The target was an RNA-binding protein from Bacillota, or possibly one domain of it. Its site combined a helical face of charged and greasy side chains with neighboring loops and strands.

Target sequence: MEVIKLRDEFIKLGQALKAANLVGSGVEAKMVIQDGEVLVNGEVCTQRGKKLYSGDTVTFADQTIKIEE

Starting binder, an antibody Fv: VH: EVQLQQSGAELVRAGSSVKMSCKASGYTSTEYFMNWVKQRPGQGLEWIGYIFAELGRTKYNEKFKGKTTLTVDKSSSTAYMQLRSLTSEDSAVYFCARRDLDSSPYGFDYWGQGTTLTVSS VL: DIQMTQTTSSLSASLGDRVTISCRASQDIENLLNWYQQKPDGTVKLLIYYADNLQSGVPSRFSGSGSGTDYSLTISNLEQEDIATYFCQQGYPGLRTFGGGTKLEIK

The two are predicted to dock like this:
Amino acid sequence: MEVIKLRDEFIKLGQALKAANLVGSGVEAKMVIQDGEVLVNGEVCTQRGKKLYSGDTVTFADQTIKIEE
Amino acid sequence: EVQLQQSGAELVRAGSSVKMSCKASGYTSTEYFMNWVKQRPGQGLEWIGYIFAELGRTKYNEKFKGKTTLTVDKSSSTAYMQLRSLTSEDSAVYFCARRDLDSSPYGFDYWGQGTTLTVSS
Amino acid sequence: DIQMTQTTSSLSASLGDRVTISCRASQDIENLLNWYQQKPDGTVKLLIYYADNLQSGVPSRFSGSGSGTDYSLTISNLEQEDIATYFCQQGYPGLRTFGGGTKLEIK
């Protein structure tokens, strides 16, 4: 499980996907999120600006990343 | 006003290929999904797949992989669907249907008028 | 694959009636459910998206409800122009699937 370390209180979903190299651009992040391909804590999330805090998980393309402080 | 204009009816022989078009007008952004939907006579709707115009990224219903190729010409706002190795099972009305990335997150908000394909033996 | 079931294939009602059309998903689709109207001439338009959001330009007599696996489209005060076939469609990740349709007729 890949880990994204927080620099701030939270990271937005689209930023997390880019930081984990799961997407190549902001447009791609927006596209896959809006297509319903991304899970946050096991549930579909279509909000690119969803705030992710320590302990949250993101799943896309058969990979899961965890957000940690 | 967004309009989707599809190419005209096709009568083709089994075993051949066909390429139909869907031209979008009244919309300047390339951040949209163009979906394609099959409707056989007297039957329901079956999703074929989409192409995301800005990136050319496609997703296909597994049943149509190998049968179908989706492409887009961004400069002319025209999406294309090619069907190959045609059989009588491919005889149907084919719709293009748009989903805008920003305005309607899951619904196909504009539909073309449909292209009727008839495959003769 | 997620199966979408519309158990009622055909429905007759009178002008002014309230009708309800049901749609069931084979698994929880988290409100990723749309409704479409196909007129007798074949034209299709979006009515409801994300289970209960009314599409712009659609009369307020149309409404959507439901969650999880069970969803409904309600038409209040039925009008002649509502003669059509109604399809539900799920947009859960991956494959998009449609219900089999419910044909509405005015008796």
């Amino acid at each position: 499980m890949e880990v994204i370390k927080l620099r701030d209180e939270f990271i937005k979903l689209g930023q997390a996907l880019k930081a984990a190299n799961l997407v190549g651009s902001g447009v791609e992040a927006k596209m896959v999120i809006q297509d319903g391909e991304v899970l946050v804590n096991g549930e579909v999330c279509t909000q690119r600006g969803k705030k992710l805090y320590s302990g949250d998980t993101v799943t896309f393309a058969d990979q899961t990343i965890k957000i940690e402080e | 006003e967004v309009q989707l204009q599809q190419s005209g009816a096709e009568l083709v022989r089994a075993g051949s290929s066909v390429k139909m078009s869907c031209k979008a007008s009244g919309y300047t952004s390339t951040e949209y999904f163009m979906n394609w939907v099959k409707q056989r006579p007297g039957q329901g709707l079956e999703w074929i797949g989409y192409i995301f115009a800005e990136l050319g990224r496609t997703k296909y219903n597994e049943k149509f992989k190998g049968k179908t190729t989706l492409t887009v010409d961004k400069s002319s706002s025209t999406a294309y669907m090619q069907l190959r190795s045609l059989t009588s099972e491919d005889s149907a009305v084919y719709f293009c249907a748009r989903r805008d990335l920003d305005s309607s997150p899951y619904g196909f908000d504009y539909w073309g008028q449909g292209t009727t394909l008839t495959v003769s033996s | 694959d997620i199966q979408m079931t519309q158990t009622t294939s055909s429905l007759s009602a009178s002008l002014g009636d309230r009708v309800t059309i049901s749609c069931r998903a084979s698994q929880d689709i988290e409100n990723l459910l749309n409704w479409y109207q196909q007129k007798p001439d074949g034209t299709v338009k979006l009515l409801i998206y994300y289970a209960d959001n009314l599409q712009s330009g659609v009369p307020s007599r149309f409404s959507g409800s439901g969650s999880g696996t069970d969803y409904s489209l309600t038409i209040s005060n039925l009008e002649q122009e509502d003669i059509a076939t109604y399809f539900c469609q799920q947009g859960y990740p991956g494959l998009r699937t449609f219900g089999g349709g419910t044909k509405l007729e005015i008796k």

H: and L: mark the binder's heavy and light chains, each numbered sequentially, and unprefixed residues are the target's. Nothing here was measured: all structures and binding effects were computed. Each mutant was built on, and compared with, the best design so far, the incumbent.

## Mutant 1: CDR-H2 and CDR-L3

H:F52->M + L:P93->R + L:R96->S left predicted affinity about level. Methionine kept the phenylalanine's contact with M31 but not V27. L:S96 gave up the salt bridge and backbone hydrogen bond to D35, while L:R93 bonded to the backbone of G36 and L:G94 to that of D35. Gains may have offset losses, and the starting design stayed.

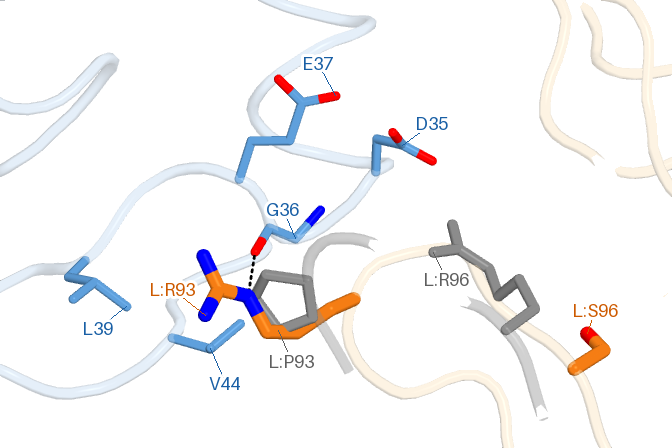
L:P93->R and L:R96->S near D35, G36 and V44, with old side chains gray, new ones orange and target residues blue. Throughout, dashed lines are the polar contacts of just the one model drawn; only those that persist from model to model count as bonds in the text.

## Mutant 2: Reversing charges

H:R57->E + L:E30->R gave a poorer predicted binder, with no reliable pose. H:R57, in CDR-H2, had paired with E28 and rested on M31. Glutamate there would probably repel E28, perhaps outweighing any relief from removing the CDR-L1 acid near E43.

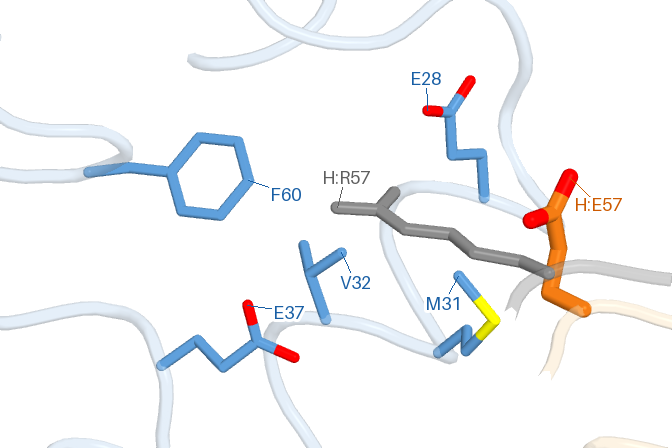
H:R57->E with E28, M31 and E37.

## Mutant 3: A CDR-L3 aromatic

L:Y92->V made no clear difference to predicted binding and was not kept. The tyrosine had lain against V44. The shorter valine made no lasting contact, and L:P93 also left V44, suggesting that this patch contributed little at this stage.

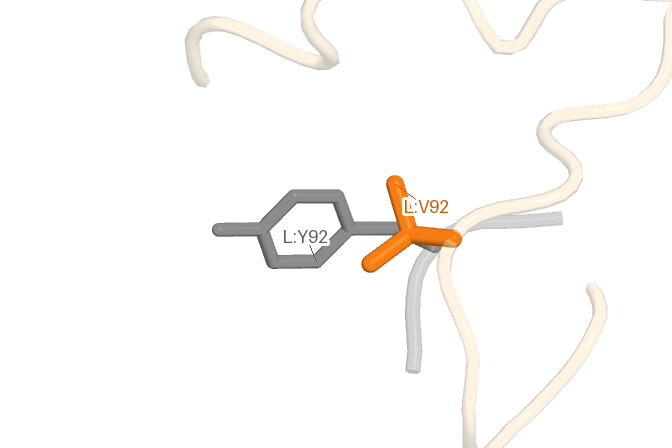
L:Y92->V, with the old binder overlaid on the new pose.

## Mutant 4: Within CDR-H3

H:L101->Q + H:P105->L brought a large predicted loss, and the complex could not be modelled with confidence. The leucine had covered K30 and Q34, while the proline only grazed Q34. Either a polar replacement for the leucine or a loosened loop could have been responsible.

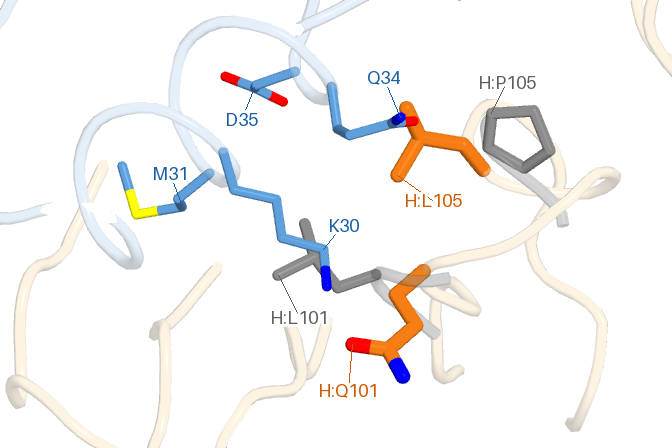
H:L101->Q and H:P105->L overlaid on the earlier pose, with K30, M31, Q34 and D35.

## Mutant 5: Charges to amides

With H:K59->N + H:D102->N, the calculation showed no preference, so the incumbent stood. CDR-H2 lost its lysine's salt bridges to D35 and E37. In CDR-H3, the bridge to K30 became a hydrogen bond. H:E31 also let go of K30, while H:L101 gained M31. Neither replaced charge appeared essential.

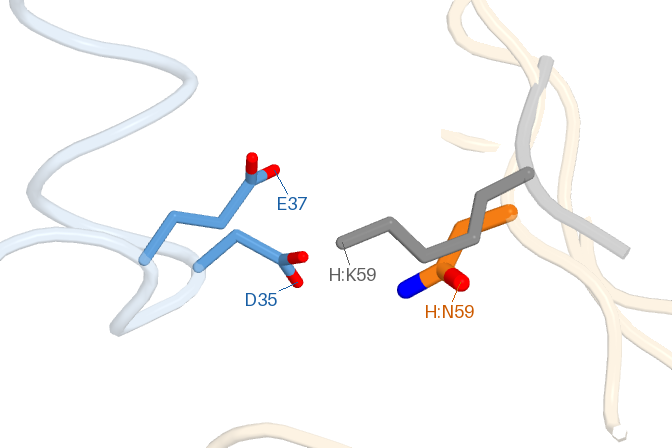
H:K59->N beside D35 and E37.

## Mutant 6: Isoleucine in CDR-H2

Predicted affinity decreased with H:K59->I, and no dependable pose emerged. Asparagine had been tolerated here, albeit with a second swap, so the lost salt bridges seemed an incomplete explanation. A branched, greasy side chain may have been ill suited to the vicinity of D35 and E37.

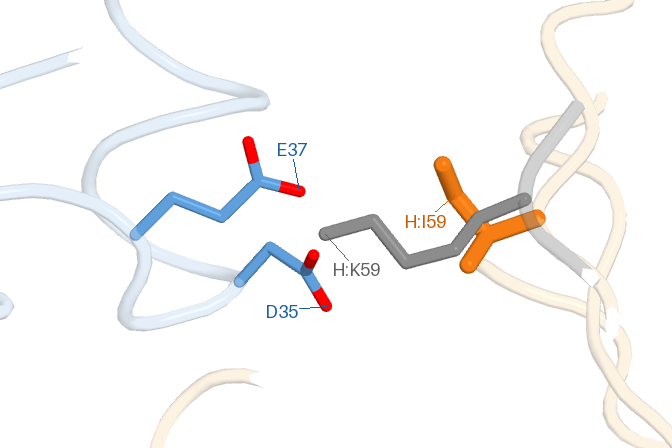
H:K59->I beside D35 and E37.

## Mutant 7: Hydrophobic shapes

H:F52->I + H:L101->F was disfavored by the calculation, which found no convincing pose. The original residues had fitted against the helix, H:F52 at V27 and M31, and H:L101 at K30 and Q34. Both swaps preserved hydrophobicity, so shape was the likelier problem, though at which position was unclear.

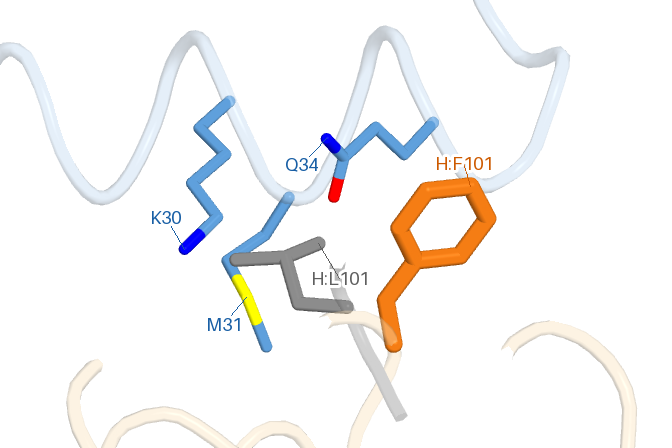
H:L101->F with K30, M31 and Q34.

## Mutant 8: CDR-H2 and CDR-H3

H:Y50->N + H:E54->L + H:P105->R was less likely to bind, by the model. H:Y50 had touched and hydrogen-bonded to D35, whereas H:E54 and H:P105 only brushed V27 and Q34. With the new pose uncertain, the contacts could not identify a cause.

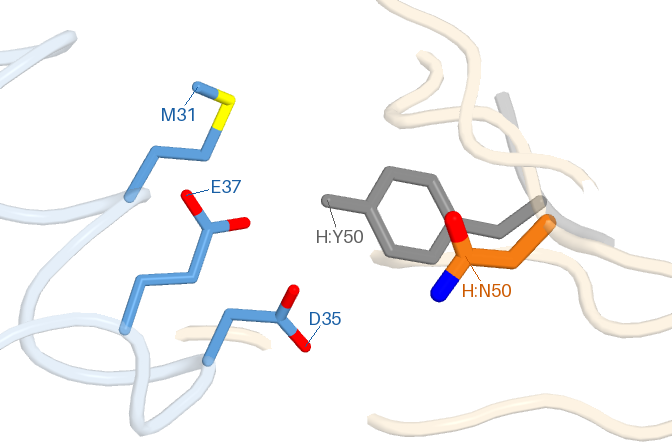
H:Y50->N with M31, D35 and E37.

## Mutant 9: An acid in CDR-H2

H:Y50->D was about as good a predicted binder as the incumbent, which stayed. A hydrogen bond to D35 gave way to a close approach of like charges, H:Y106 lost its packing on T46, and H:L55 gained M31. The contacts did not explain this tolerance, although nearby basic binder residues may have buffered the acid.

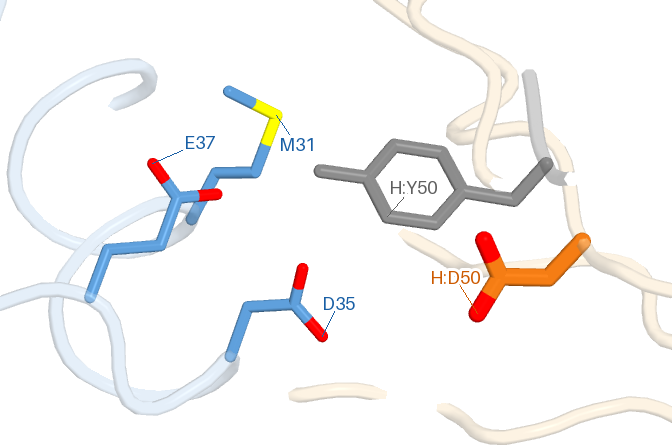
H:Y50->D with M31, D35 and E37.

## Mutant 10: Methionine and valine

Predicted affinity fell steeply with H:Y50->M + H:L101->V, leaving no trustworthy pose. Methionine could not reproduce the tyrosine's hydrogen bond to D35, but aspartate had managed without it. Suspicion therefore leaned toward valine, perhaps too short to span K30 and Q34, though it was never tested alone.

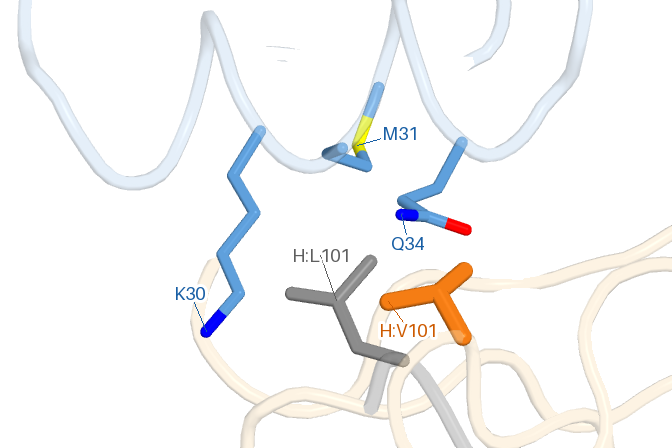
H:L101->V overlaid on the earlier pose, with K30, M31 and Q34.

## Mutant 11: Across the heavy-chain loops

H:F33->M + H:L55->F + H:Y106->T produced a predicted loss and an unresolved pose. Previously H:F33 had leaned on M31 and D35, H:L55 on E28, and H:Y106 on T46, with a hydrogen bond as well. Reshaping them together may have spoiled the fit, but no single swap could be blamed.

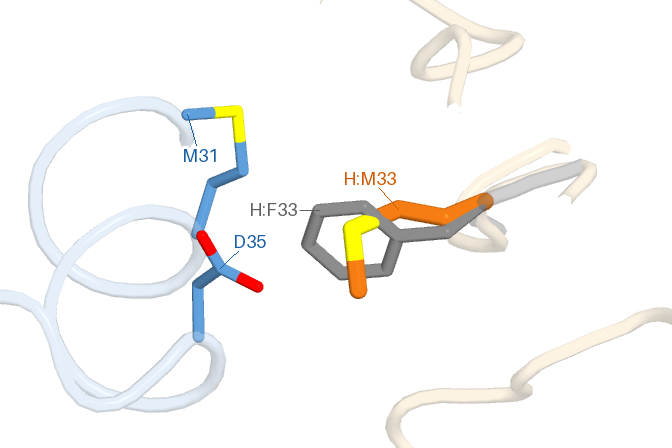
H:F33->M overlaid on the earlier pose, with M31 and D35.

## Mutant 12: Glutamine in CDR-H3

H:Y106->Q was a better predicted binder and became the incumbent. The side chain abandoned T46 and hydrogen-bonded to the backbone of Q34, while H:R99 lost its salt bridge to D35. A flexible amide suits the free carbonyls at a helix end, which plausibly explained the gain.

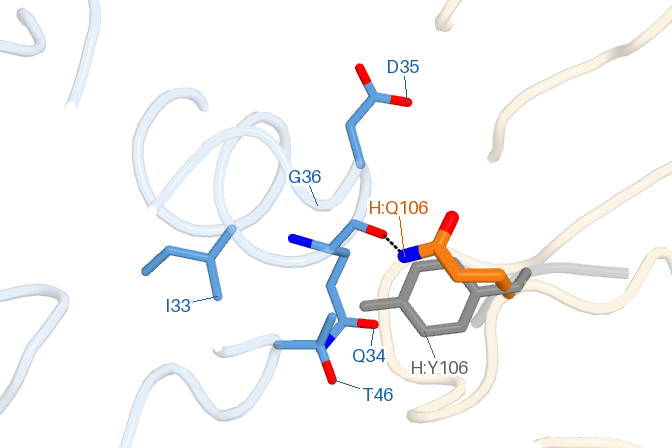
H:Y106->Q with Q34, D35, G36 and T46.

## Mutant 13: Arginines in the first CDRs

The calculation favored H:F33->R + L:E30->R, and both were carried forward. H:R33 retained the phenylalanine's contact with M31 and added salt bridges to D35 and E37. L:R30 turned a likely repulsion from E43 into an ion pair.

The pose shifted: H:R99 regained D35, H:F52 reached E28 and H:L55 reached G24, while H:Y50 left D35 and H:E31 lost its bridge to K30. Better charge matching probably helped, but neither swap was isolated.

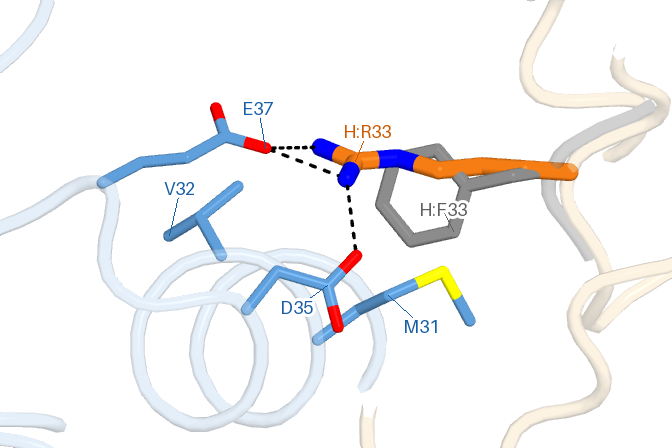
H:F33->R with M31, D35 and E37, the old binder overlaid on the new pose.

## Mutant 14: Returning to H:Y50

On this incumbent, H:Y50->D was far less likely to bind, by the model, and yielded no credible pose. The tyrosine had only skimmed E37, so lost contacts explained little. Aspartate might have repelled E37 or diverted the new H:R33 from the target. A once neutral swap had become costly in changed surroundings.

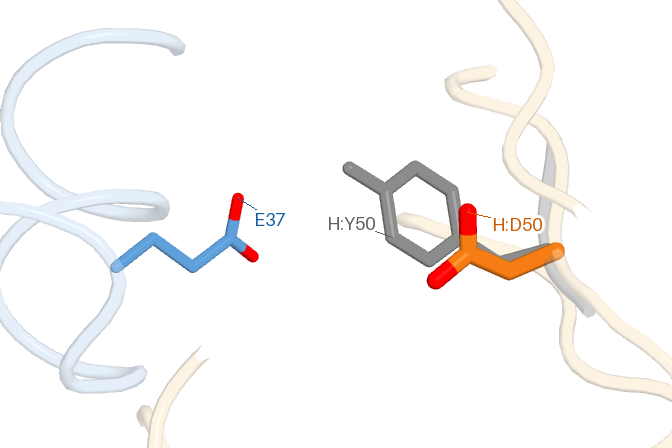
H:Y50->D overlaid on the earlier pose, with E37.

## Mutant 15: Serines in CDR-L3

L:G91->S + L:P93->S decreased predicted affinity. Position L:91 remained marginal to D35, while L:S93 replaced the proline's faint contacts with a backbone hydrogen bond to G36. H:Y50 bonded to E37, H:Q106 switched from the backbone of D35 to that of Q34, and H:L55 left E28. Losing proline's rigidity may have cost more than the new bonds returned.

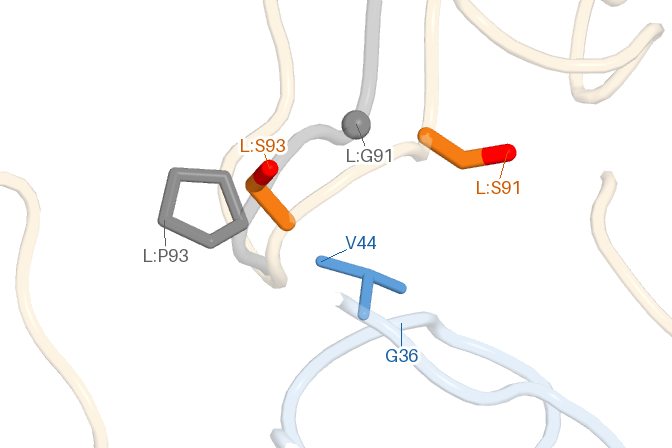
L:G91->S and L:P93->S with G36 and V44.

## Mutant 16: Swaps on both chains

H:R57->K + L:R30->M + L:G91->S gave a predicted gain and took over as the incumbent. Lysine kept the packing and salt bridge at E28 and added a hydrogen bond to the backbone of L22. Methionine traded the E43 ion pair for nonpolar contact with V44, which L:L32 also joined. L:S91 still scarcely met D35.

Elsewhere, H:E54 gained V27 as H:L101 left it, L:P93 settled against E37, and H:Q106 and L:Y50 lost hydrogen bonds to the target's backbone. The lysine and methionine offered plausible explanations, but credit could not be divided.

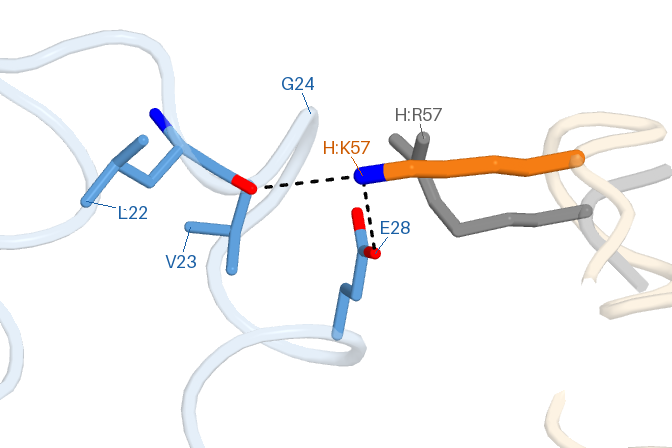
H:R57->K with L22, V23, G24 and E28.

## What the predictions favored

The best design, mutant 16, differed from the start by H:F33->R + H:R57->K + H:Y106->Q + L:E30->M + L:G91->S. It was a far better predicted binder, with an interface modelled at moderate confidence.

Final sequence: VH: EVQLQQSGAELVRAGSSVKMSCKASGYTSTEYRMNWVKQRPGQGLEWIGYIFAELGKTKYNEKFKGKTTLTVDKSSSTAYMQLRSLTSEDSAVYFCARRDLDSSPQGFDYWGQGTTLTVSS VL: DIQMTQTTSSLSASLGDRVTISCRASQDIMNLLNWYQQKPDGTVKLLIYYADNLQSGVPSRFSGSGSGTDYSLTISNLEQEDIATYFCQQSYPGLRTFGGGTKLEIK

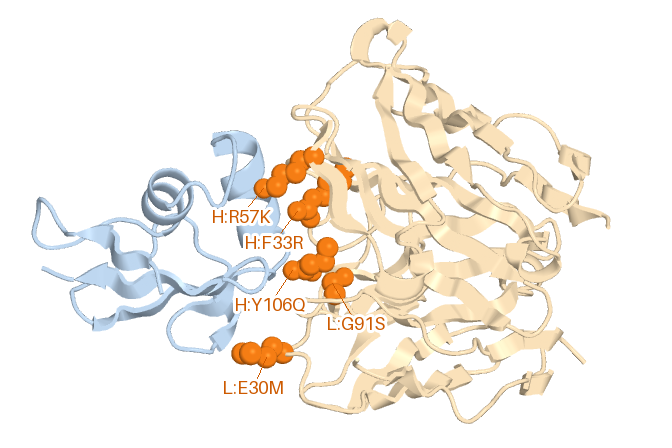
The final complex, with the target pale blue, the binder pale orange and side chains differing from the start as orange spheres.

The predictions favored long, basic side chains facing the target's acids: H:R33 and H:R99 at D35, H:R33 and L:R96 at E37, and H:K57 at E28. In return, H:D102 met K30, although an amide had been tolerated there. Glutamine at H:106 suited the backbone at the helix end.

Nonpolar packing completed the modelled fit, with H:F52 and H:L55 along G24, V27 and E28, H:L101 over K30 and M31, and L:M30, L:L32 and L:Y92 around V44. Every mutant that replaced H:L101 or H:P105 fared worse, though always with other swaps present.

The calculations argued against isoleucine at H:59 and aspartate at H:50 once H:R33 was in place. Less directly, they argued against an acid at H:57 facing E28 and against serine in place of L:P93.